# Editing a nanobody against a DUF4325 protein

The target is a DUF4325 domain-containing protein from Pseudomonadota.

Target sequence: MVVKVMDHVRTASSYEDGDVIFRLILPPVMEGQRVEVDFTGITSVPSAFVNAAFVRLLEQVSLERAREVLTFVQSTRQINELIRSRFEFVEQEKKRLAGV

Starting nanobody, numbered sequentially rather than by an antibody scheme: EVQLVESGGGLVQPGGSLRLSCAASGRYVSTYALAWFRQAPGQEREFVAGISSLGRYILYADSVRGRFTNSRDNSKNTLYLQMNSLRAEDTAVYYCAAIDLEALLQRTPSDEFGYWGQGTLVTVSS

The predicted pose of the binder on its target:
Amino acid sequence: MVVKVMDHVRTASSYEDGDVIFRLILPPVMEGQRVEVDFTGITSVPSAFVNAAFVRLLEQVSLERAREVLTFVQSTRQINELIRSRFEFVEQEKKRLAGV
Amino acid sequence: EVQLVESGGGLVQPGGSLRLSCAASGRYVSTYALAWFRQAPGQEREFVAGISSLGRYILYADSVRGRFTNSRDNSKNTLYLQMNSLRAEDTAVYYCAAIDLEALLQRTPSDEFGYWGQGTLVTVSS
């Protein structure tokens, strides 16, 4: 499955834009279907977009599962590093909350 | 855009109970984590309880764990806080907030984004 971000949102600049992408990708990710997210035309995104679109997946699937099925294509270093750092931060916080 | 309106505050005796409600409105309200924060006079706003947008994470401050119950009714877009065994130190203005998952897990307000109600006063006094 391929989701081209700019086919669904104007700018990928808000939490609400991120929610549009999230609702498209959540069902196939939960079923273990491979999903390509295509960032053609986008050079950077704010944390709010990443948190709404991708980080919320970790409520339903493990980080391992998310990494197995999600691919980010036509992306930039800023986008890739932001997604990675937000996934790692949330996973670290989940582990901390599961401990004492 | 999310609008939040708290209600249910009031005066109650120590050991008593109150139930706070937060009526949330807006097209995308279900996409946010919803949380309760409180602020006593002269103190910083502190996290009380929160629930993530999909309900996977239900968090409580240590000071209220076992006494307060946070719940969310998406059909009514309403967040509830059932407060039992109230103590004088629970006296504060209670705020409802719509925040992202990161802010919920950190249990802190997000400066990057977030929506806040105007608050409801809870006073616990004999």

All structures and binding effects here are predicted by computer, not measured in a lab.

## The CDR2 and CDR3 loops

The first mutant, S53T+L105Q, ranks far lower than the starting design. In that design, the binder's S53 in CDR2 hydrogen-bonds to the target's E59, while L105 in CDR3 rests against the target's V90 and E93. Threonine adds a methyl group beside a hydrogen bond, and glutamine makes a hydrophobic side chain polar. Either could hurt, but the mutant cannot be placed reliably on the target, so the cause stays open. The starting design remains the template, the running best on which each mutant is built.

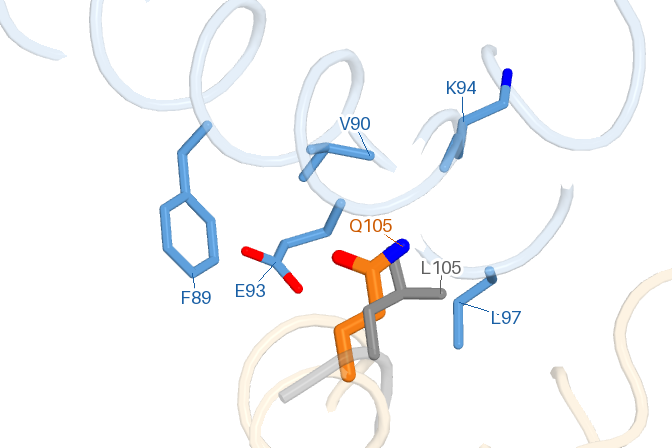
L105Q among target residues F89, V90, E93, K94 and L97, with the old side chain in gray, the new one in orange and the target's residues in blue. Each close-up shows one of several predicted models, with close polar atoms joined by dashes; only those that persist from model to model count as bonds in the text.

Q106S, in CDR3, ranks higher and becomes the template. Serine touches the target's F89 as glutamine did, but the nanobody settles into a different pose. In CDR1, Y32 gains hydrogen bonds to the target's D19 and R56, T31 trades the target's Y15 and D19 for F22, and Y28 leaves the target's E16. The smaller side chain may help by letting the whole binder reseat.

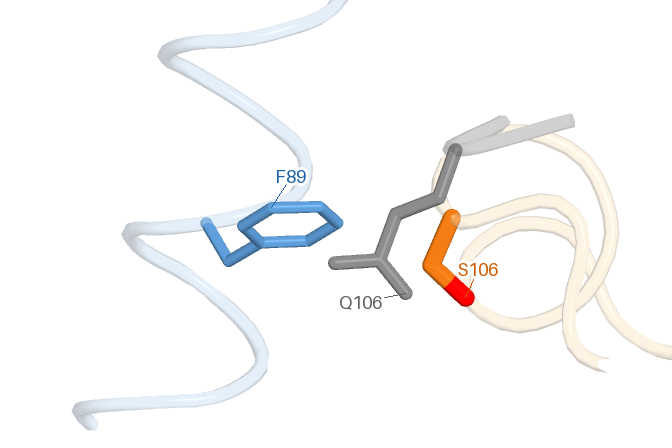
Q106S beside the target's F89.

With Y115R, at the end of CDR3, the nanobody is predicted to bind worse. The template's tyrosine lies against the target's Y15 and E16 and hydrogen-bonds to D19. Arginine might seem a natural partner for this acidic patch, yet it makes no lasting contact, and the pose moves. The site appears to favor a flat ring with a polar tip over a flexible positive charge.

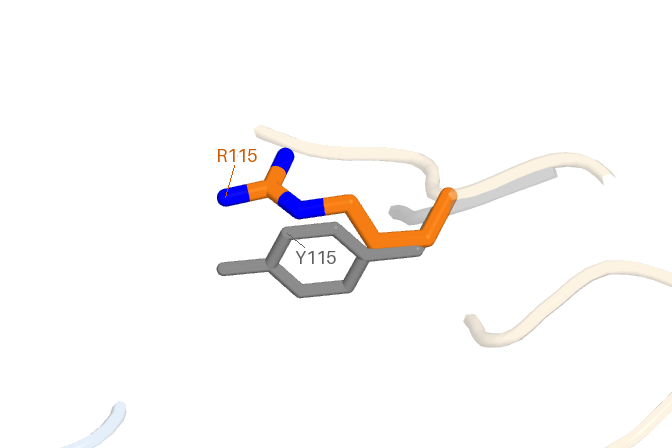
Y115R, with the previous binder overlaid on the new pose.

R56I+F113R is inferior by the score. In CDR2, isoleucine stays in touch with the target's E59 through packing and a backbone hydrogen bond, replacing the arginine's bond to the E59 backbone. In CDR3, F113 had covered the target's Y15, S47, A48 and N51, and arginine holds on to none of them as the pose shifts. Losing the ring is the likelier cause, though the two edits cannot be separated.

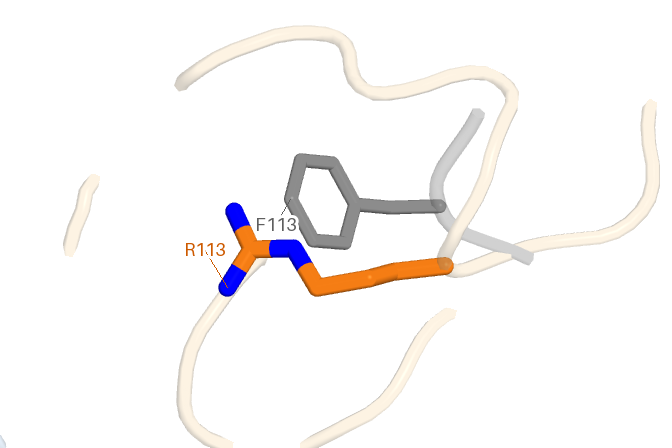
F113R, with the previous binder superimposed on the new pose.

## CDR2 and the target's C-terminal helix

Y57Q ranks far lower. The binder's tyrosine leans on the target's K94, whereas glutamine only grazes it, and several CDR1 contacts that came with Q106S disappear. Lysine carries its charge on a long hydrocarbon stem, which probably gets better cover from an aromatic ring than from a narrow, polar side chain.

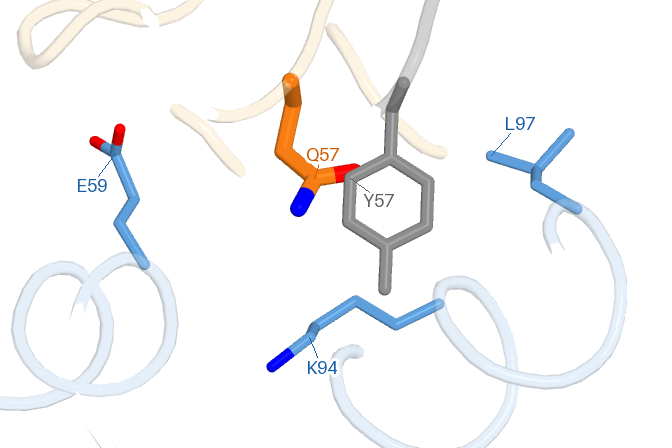
Y57Q with the target's E59, K94 and L97.

Nearby, L59Y is predicted to bind much worse. Both leucine and tyrosine contact the target's L97, so the local contact does not explain the drop. The pose does move, and the binder's Y32 loses its hydrogen bond to the target's D19. Perhaps the bulkier ring can only be accommodated by displacing the nanobody.

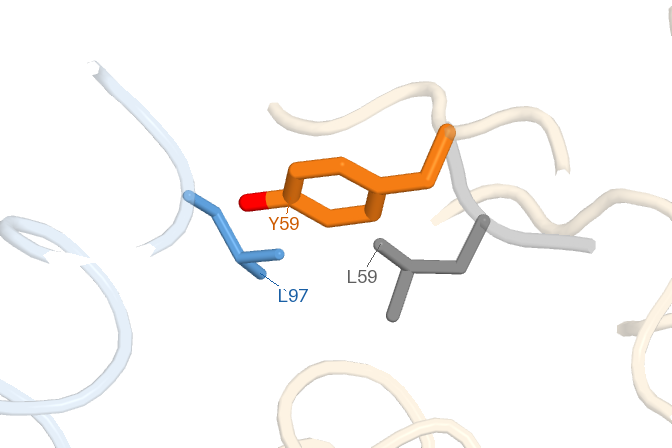
L59Y next to the target's L97.

The mutant G55P is far inferior by the score. Glycine hardly meets the target's E59, and proline adds a contact with the target's K94. However, the pose shifts, and the binder's S52 and the backbone of S53 lose hydrogen bonds to E59. Glycine allows backbone shapes that proline cannot adopt, so it may be shaping the turn that positions its neighbors.

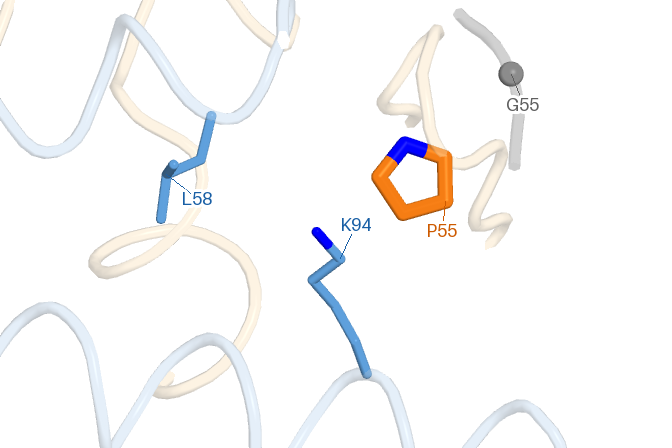
G55P near the target's L58 and K94, with the previous binder overlaid on the new pose.

## Charged and aromatic positions in CDR2 and CDR3

E112M+F113R, both in CDR3, ranks lower. The binder's E112 only brushes the target's Y15 and A48, and methionine finds no stable partner. Arginine at 113 again gives up the phenylalanine's contacts with the target's Y15, S47, A48 and N51, and the pose changes. Both mutants carrying F113R fall behind, which points toward that edit without isolating it.

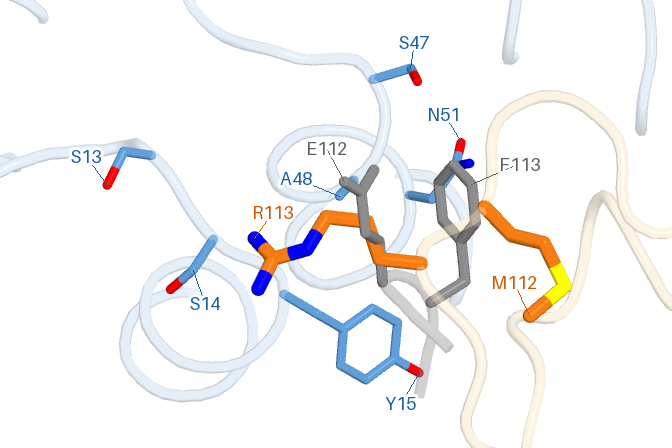
E112M+F113R with target residues including Y15, S47, A48 and N51.

Back in CDR2, Y57E is predicted to bind worse. Glutamate could in principle form a salt bridge with the target's K94, but it scarcely reaches the lysine that tyrosine had rested on. The binder's D100 also loses its hydrogen bonds to the target's Y15. Together with Y57Q, this suggests that the ring's surface is worth more here than polarity or an opposite charge.

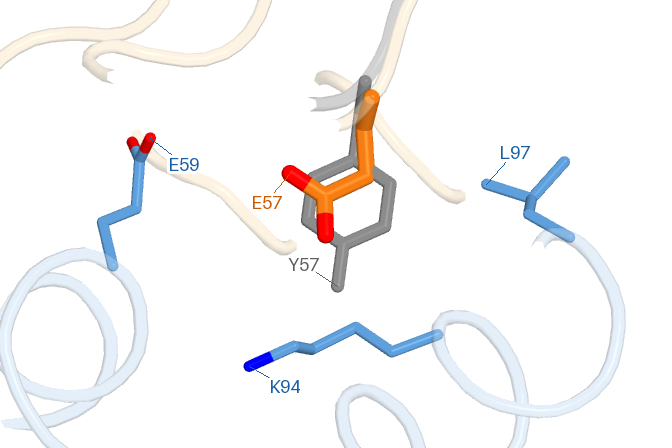
Y57E with the target's E59, K94 and L97.

Combining a CDR2 and a CDR3 edit, S53R+D100F ranks far lower. In the template, S53 hydrogen-bonds to the target's E59 and Q60, while D100 bonds to the target's Y15 and N51 and sits against its R56. Large replacements plausibly crowd these sites and break their polar pairings. No reliable pose emerges, though, and neither edit can be blamed alone.

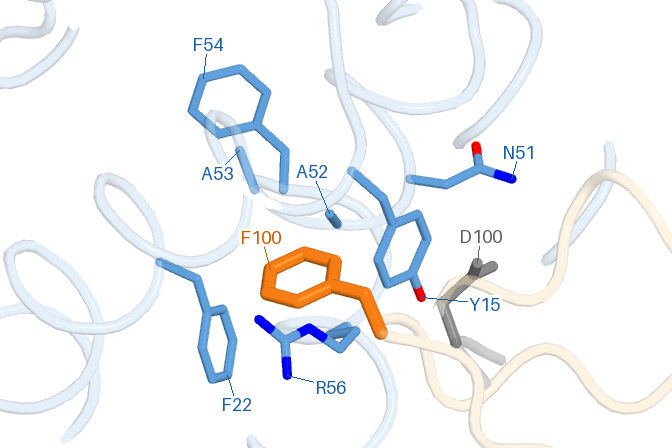
D100F laid onto the earlier design's pose, among target residues including Y15, F22, N51 and R56.

## CDR3 along the C-terminal helix

L105A is predicted to bind much worse. Leucine spans the target's V90 and E93, while alanine keeps only E93. The binder's L101 also swaps the target's L58 for K94. Trimming the side chain to a methyl group probably leaves hydrophobic surface on this helix uncovered.

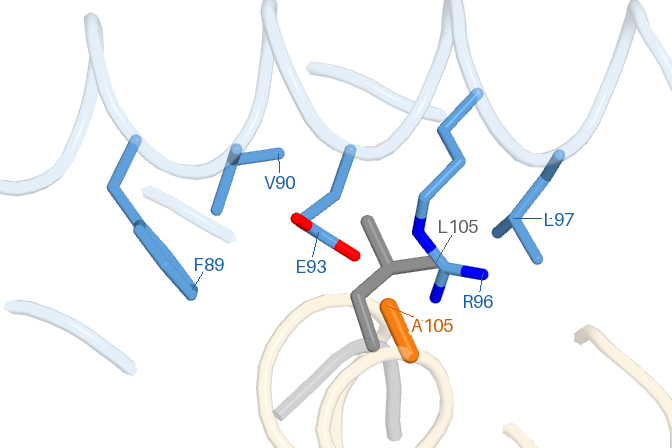
L105A facing the target's F89, V90, E93, R96 and L97.

E102Y is superior by the score and joins Q106S in the template. The glutamate had a salt bridge to the target's R86 and a hydrogen bond to N51, besides touching F89 and V90. Tyrosine gives up those polar bonds but lies against all the same residues, and the binder's L54 picks up the target's Q60. A likely reason is that burying a charge beside phenylalanine and valine is costly, whereas a ring suits both them and the flat face of arginine.

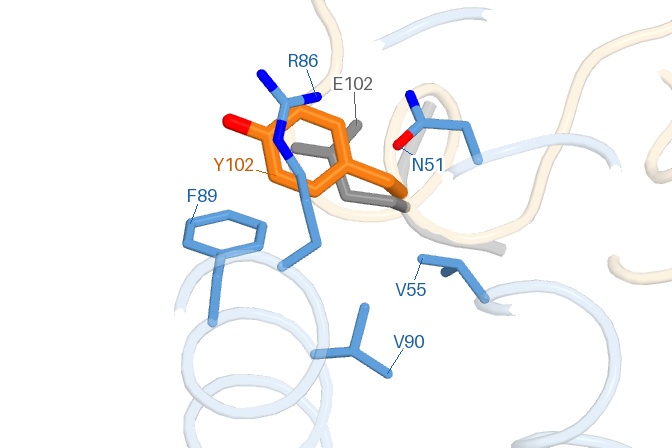
E102Y surrounded by the target's N51, V55, R86, F89 and V90.

## The CDR2 turn around the target's E59

S52P ranks lower than the new template. Proline has no hydroxyl to continue serine's hydrogen bond to the target's E59 and makes only glancing contact with it. The backbone of the binder's L54 loses its bond to E59 too. The missing donor, a distorted turn or both could account for the result.

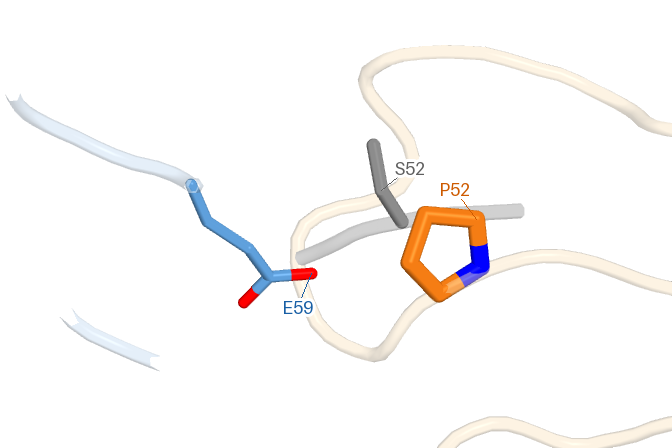
S52P beside the target's E59.

For L54K, the rank is about unchanged, and the template keeps its leucine. Leucine nestles against the target's E59 and Q60 and bonds to E59 through its backbone. Lysine only skims them, while elsewhere the binder's Y115 gains contact with the target's E16. Either that gain compensates, or position 54 contributes less than its contacts suggest.

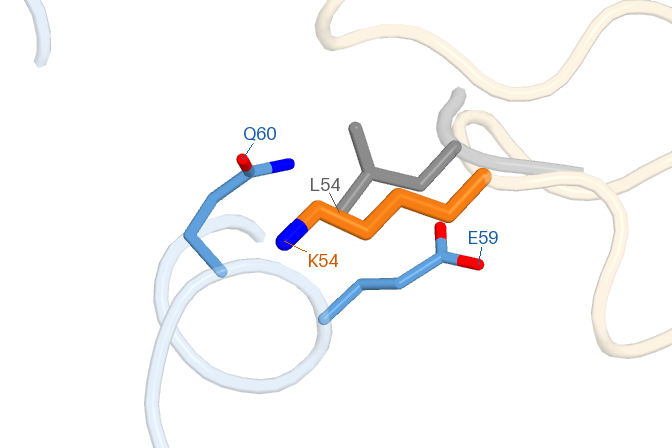
L54K with the target's E59 and Q60.

## Around the target's E93, and across to CDR1

L59K+E112F is predicted to bind worse. In CDR2, lysine keeps leucine's contact with the target's L97 and adds a salt bridge to E93. In CDR3, phenylalanine loses even the faint contact that glutamate had with the target's A48. Elsewhere, the binder's Y32 and D100 stop pressing on the target's R56, and L101 leaves the target's L58. Whichever edit is responsible, the new salt bridge is not enough to lift the pair.

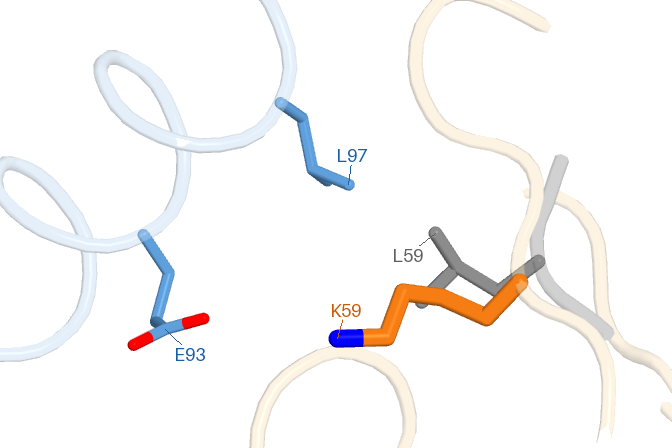
L59K with the target's E93 and L97.

The CDR3 edit L105I is inferior by the score. Like alanine, isoleucine keeps the target's E93 but loses V90, and the binder's L101 again parts from the target's L58. Isoleucine matches leucine in size but branches closer to the backbone, so shape and reach seem to matter here beyond simple hydrophobicity.

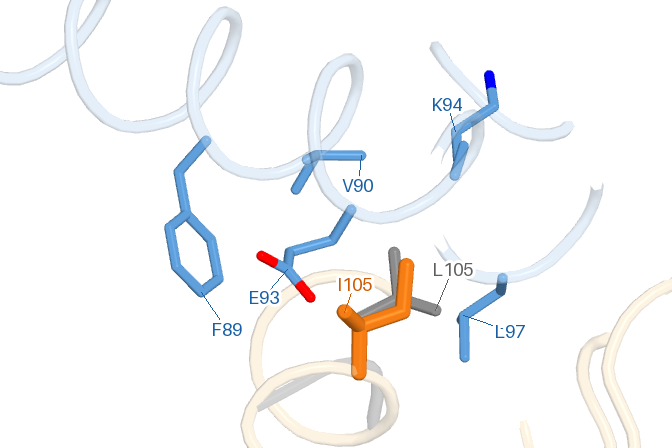
L105I facing the target's F89, V90, E93, K94 and L97.

Y32N+L105F ranks higher, and both edits enter the template. Phenylalanine retains leucine's contacts with the target's V90 and E93 and extends to F89, K94 and L97. In CDR1, asparagine keeps tyrosine's hydrogen bond to the target's R56, but drops the packing there and the bond to D19. Other contacts rearrange: the binder's Y28 and T31 gain the target's L26 and Q60, respectively, while the binder's L54 and D100 lose some packing. Broader coverage of the helix would fit the other results at 105, but L105F is never tested alone, so Y32N may share the credit.

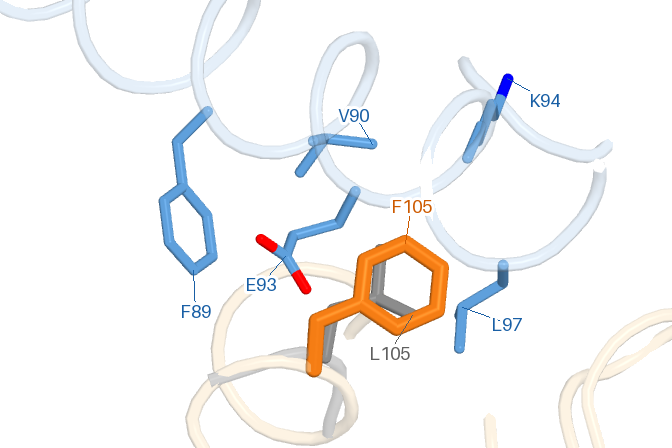
L105F facing the target's F89, V90, E93, K94 and L97.

## The whole interface

The best design overall carries Y32N+E102Y+L105F+Q106S. It is predicted to bind far better than the starting nanobody, and its interface is modelled with confidence.

Final sequence: EVQLVESGGGLVQPGGSLRLSCAASGRYVSTNALAWFRQAPGQEREFVAGISSLGRYILYADSVRGRFTNSRDNSKNTLYLQMNSLRAEDTAVYYCAAIDLYALFSRTPSDEFGYWGQGTLVTVSS

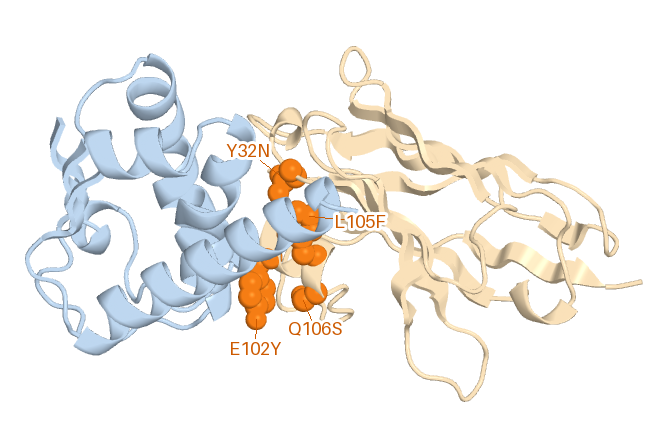
The final complex, with the target in pale blue, the binder in pale orange and the side chains that differ from the start as orange spheres.

Along the target's C-terminal helix, from R86 to L97, the predictions favor broad aromatic side chains: tyrosines at binder positions 57 and 102 and, at least alongside N32, phenylalanine at 105. The binder's L101 adds hydrophobic contact, and a small serine is preferred to glutamine at 106. Rings also appear to suit binder position 113, against the target's S47, A48 and N51, and position 115, against its Y15, E16 and D19.

At the polar sites, the favored designs use short side chains that form hydrogen bonds. The binder's S52 and S53 hold the target's E59, with glycine kept at 55 in the turn. The binder's D100 pairs with the target's Y15 and N51, and its N32 with the target's R56.

The predictions argue against proline at binder positions 52 and 55, tyrosine at 59, and short or β-branched residues at 105. They also disfavor trading the rings at 57 and 115, and probably 113, for flexible polar or charged side chains, or putting bulky residues at 53 and 100 together. A possible salt bridge is a poor guide on this target, where the predictions lean toward well-fitted rings around an intact set of hydrogen bonds.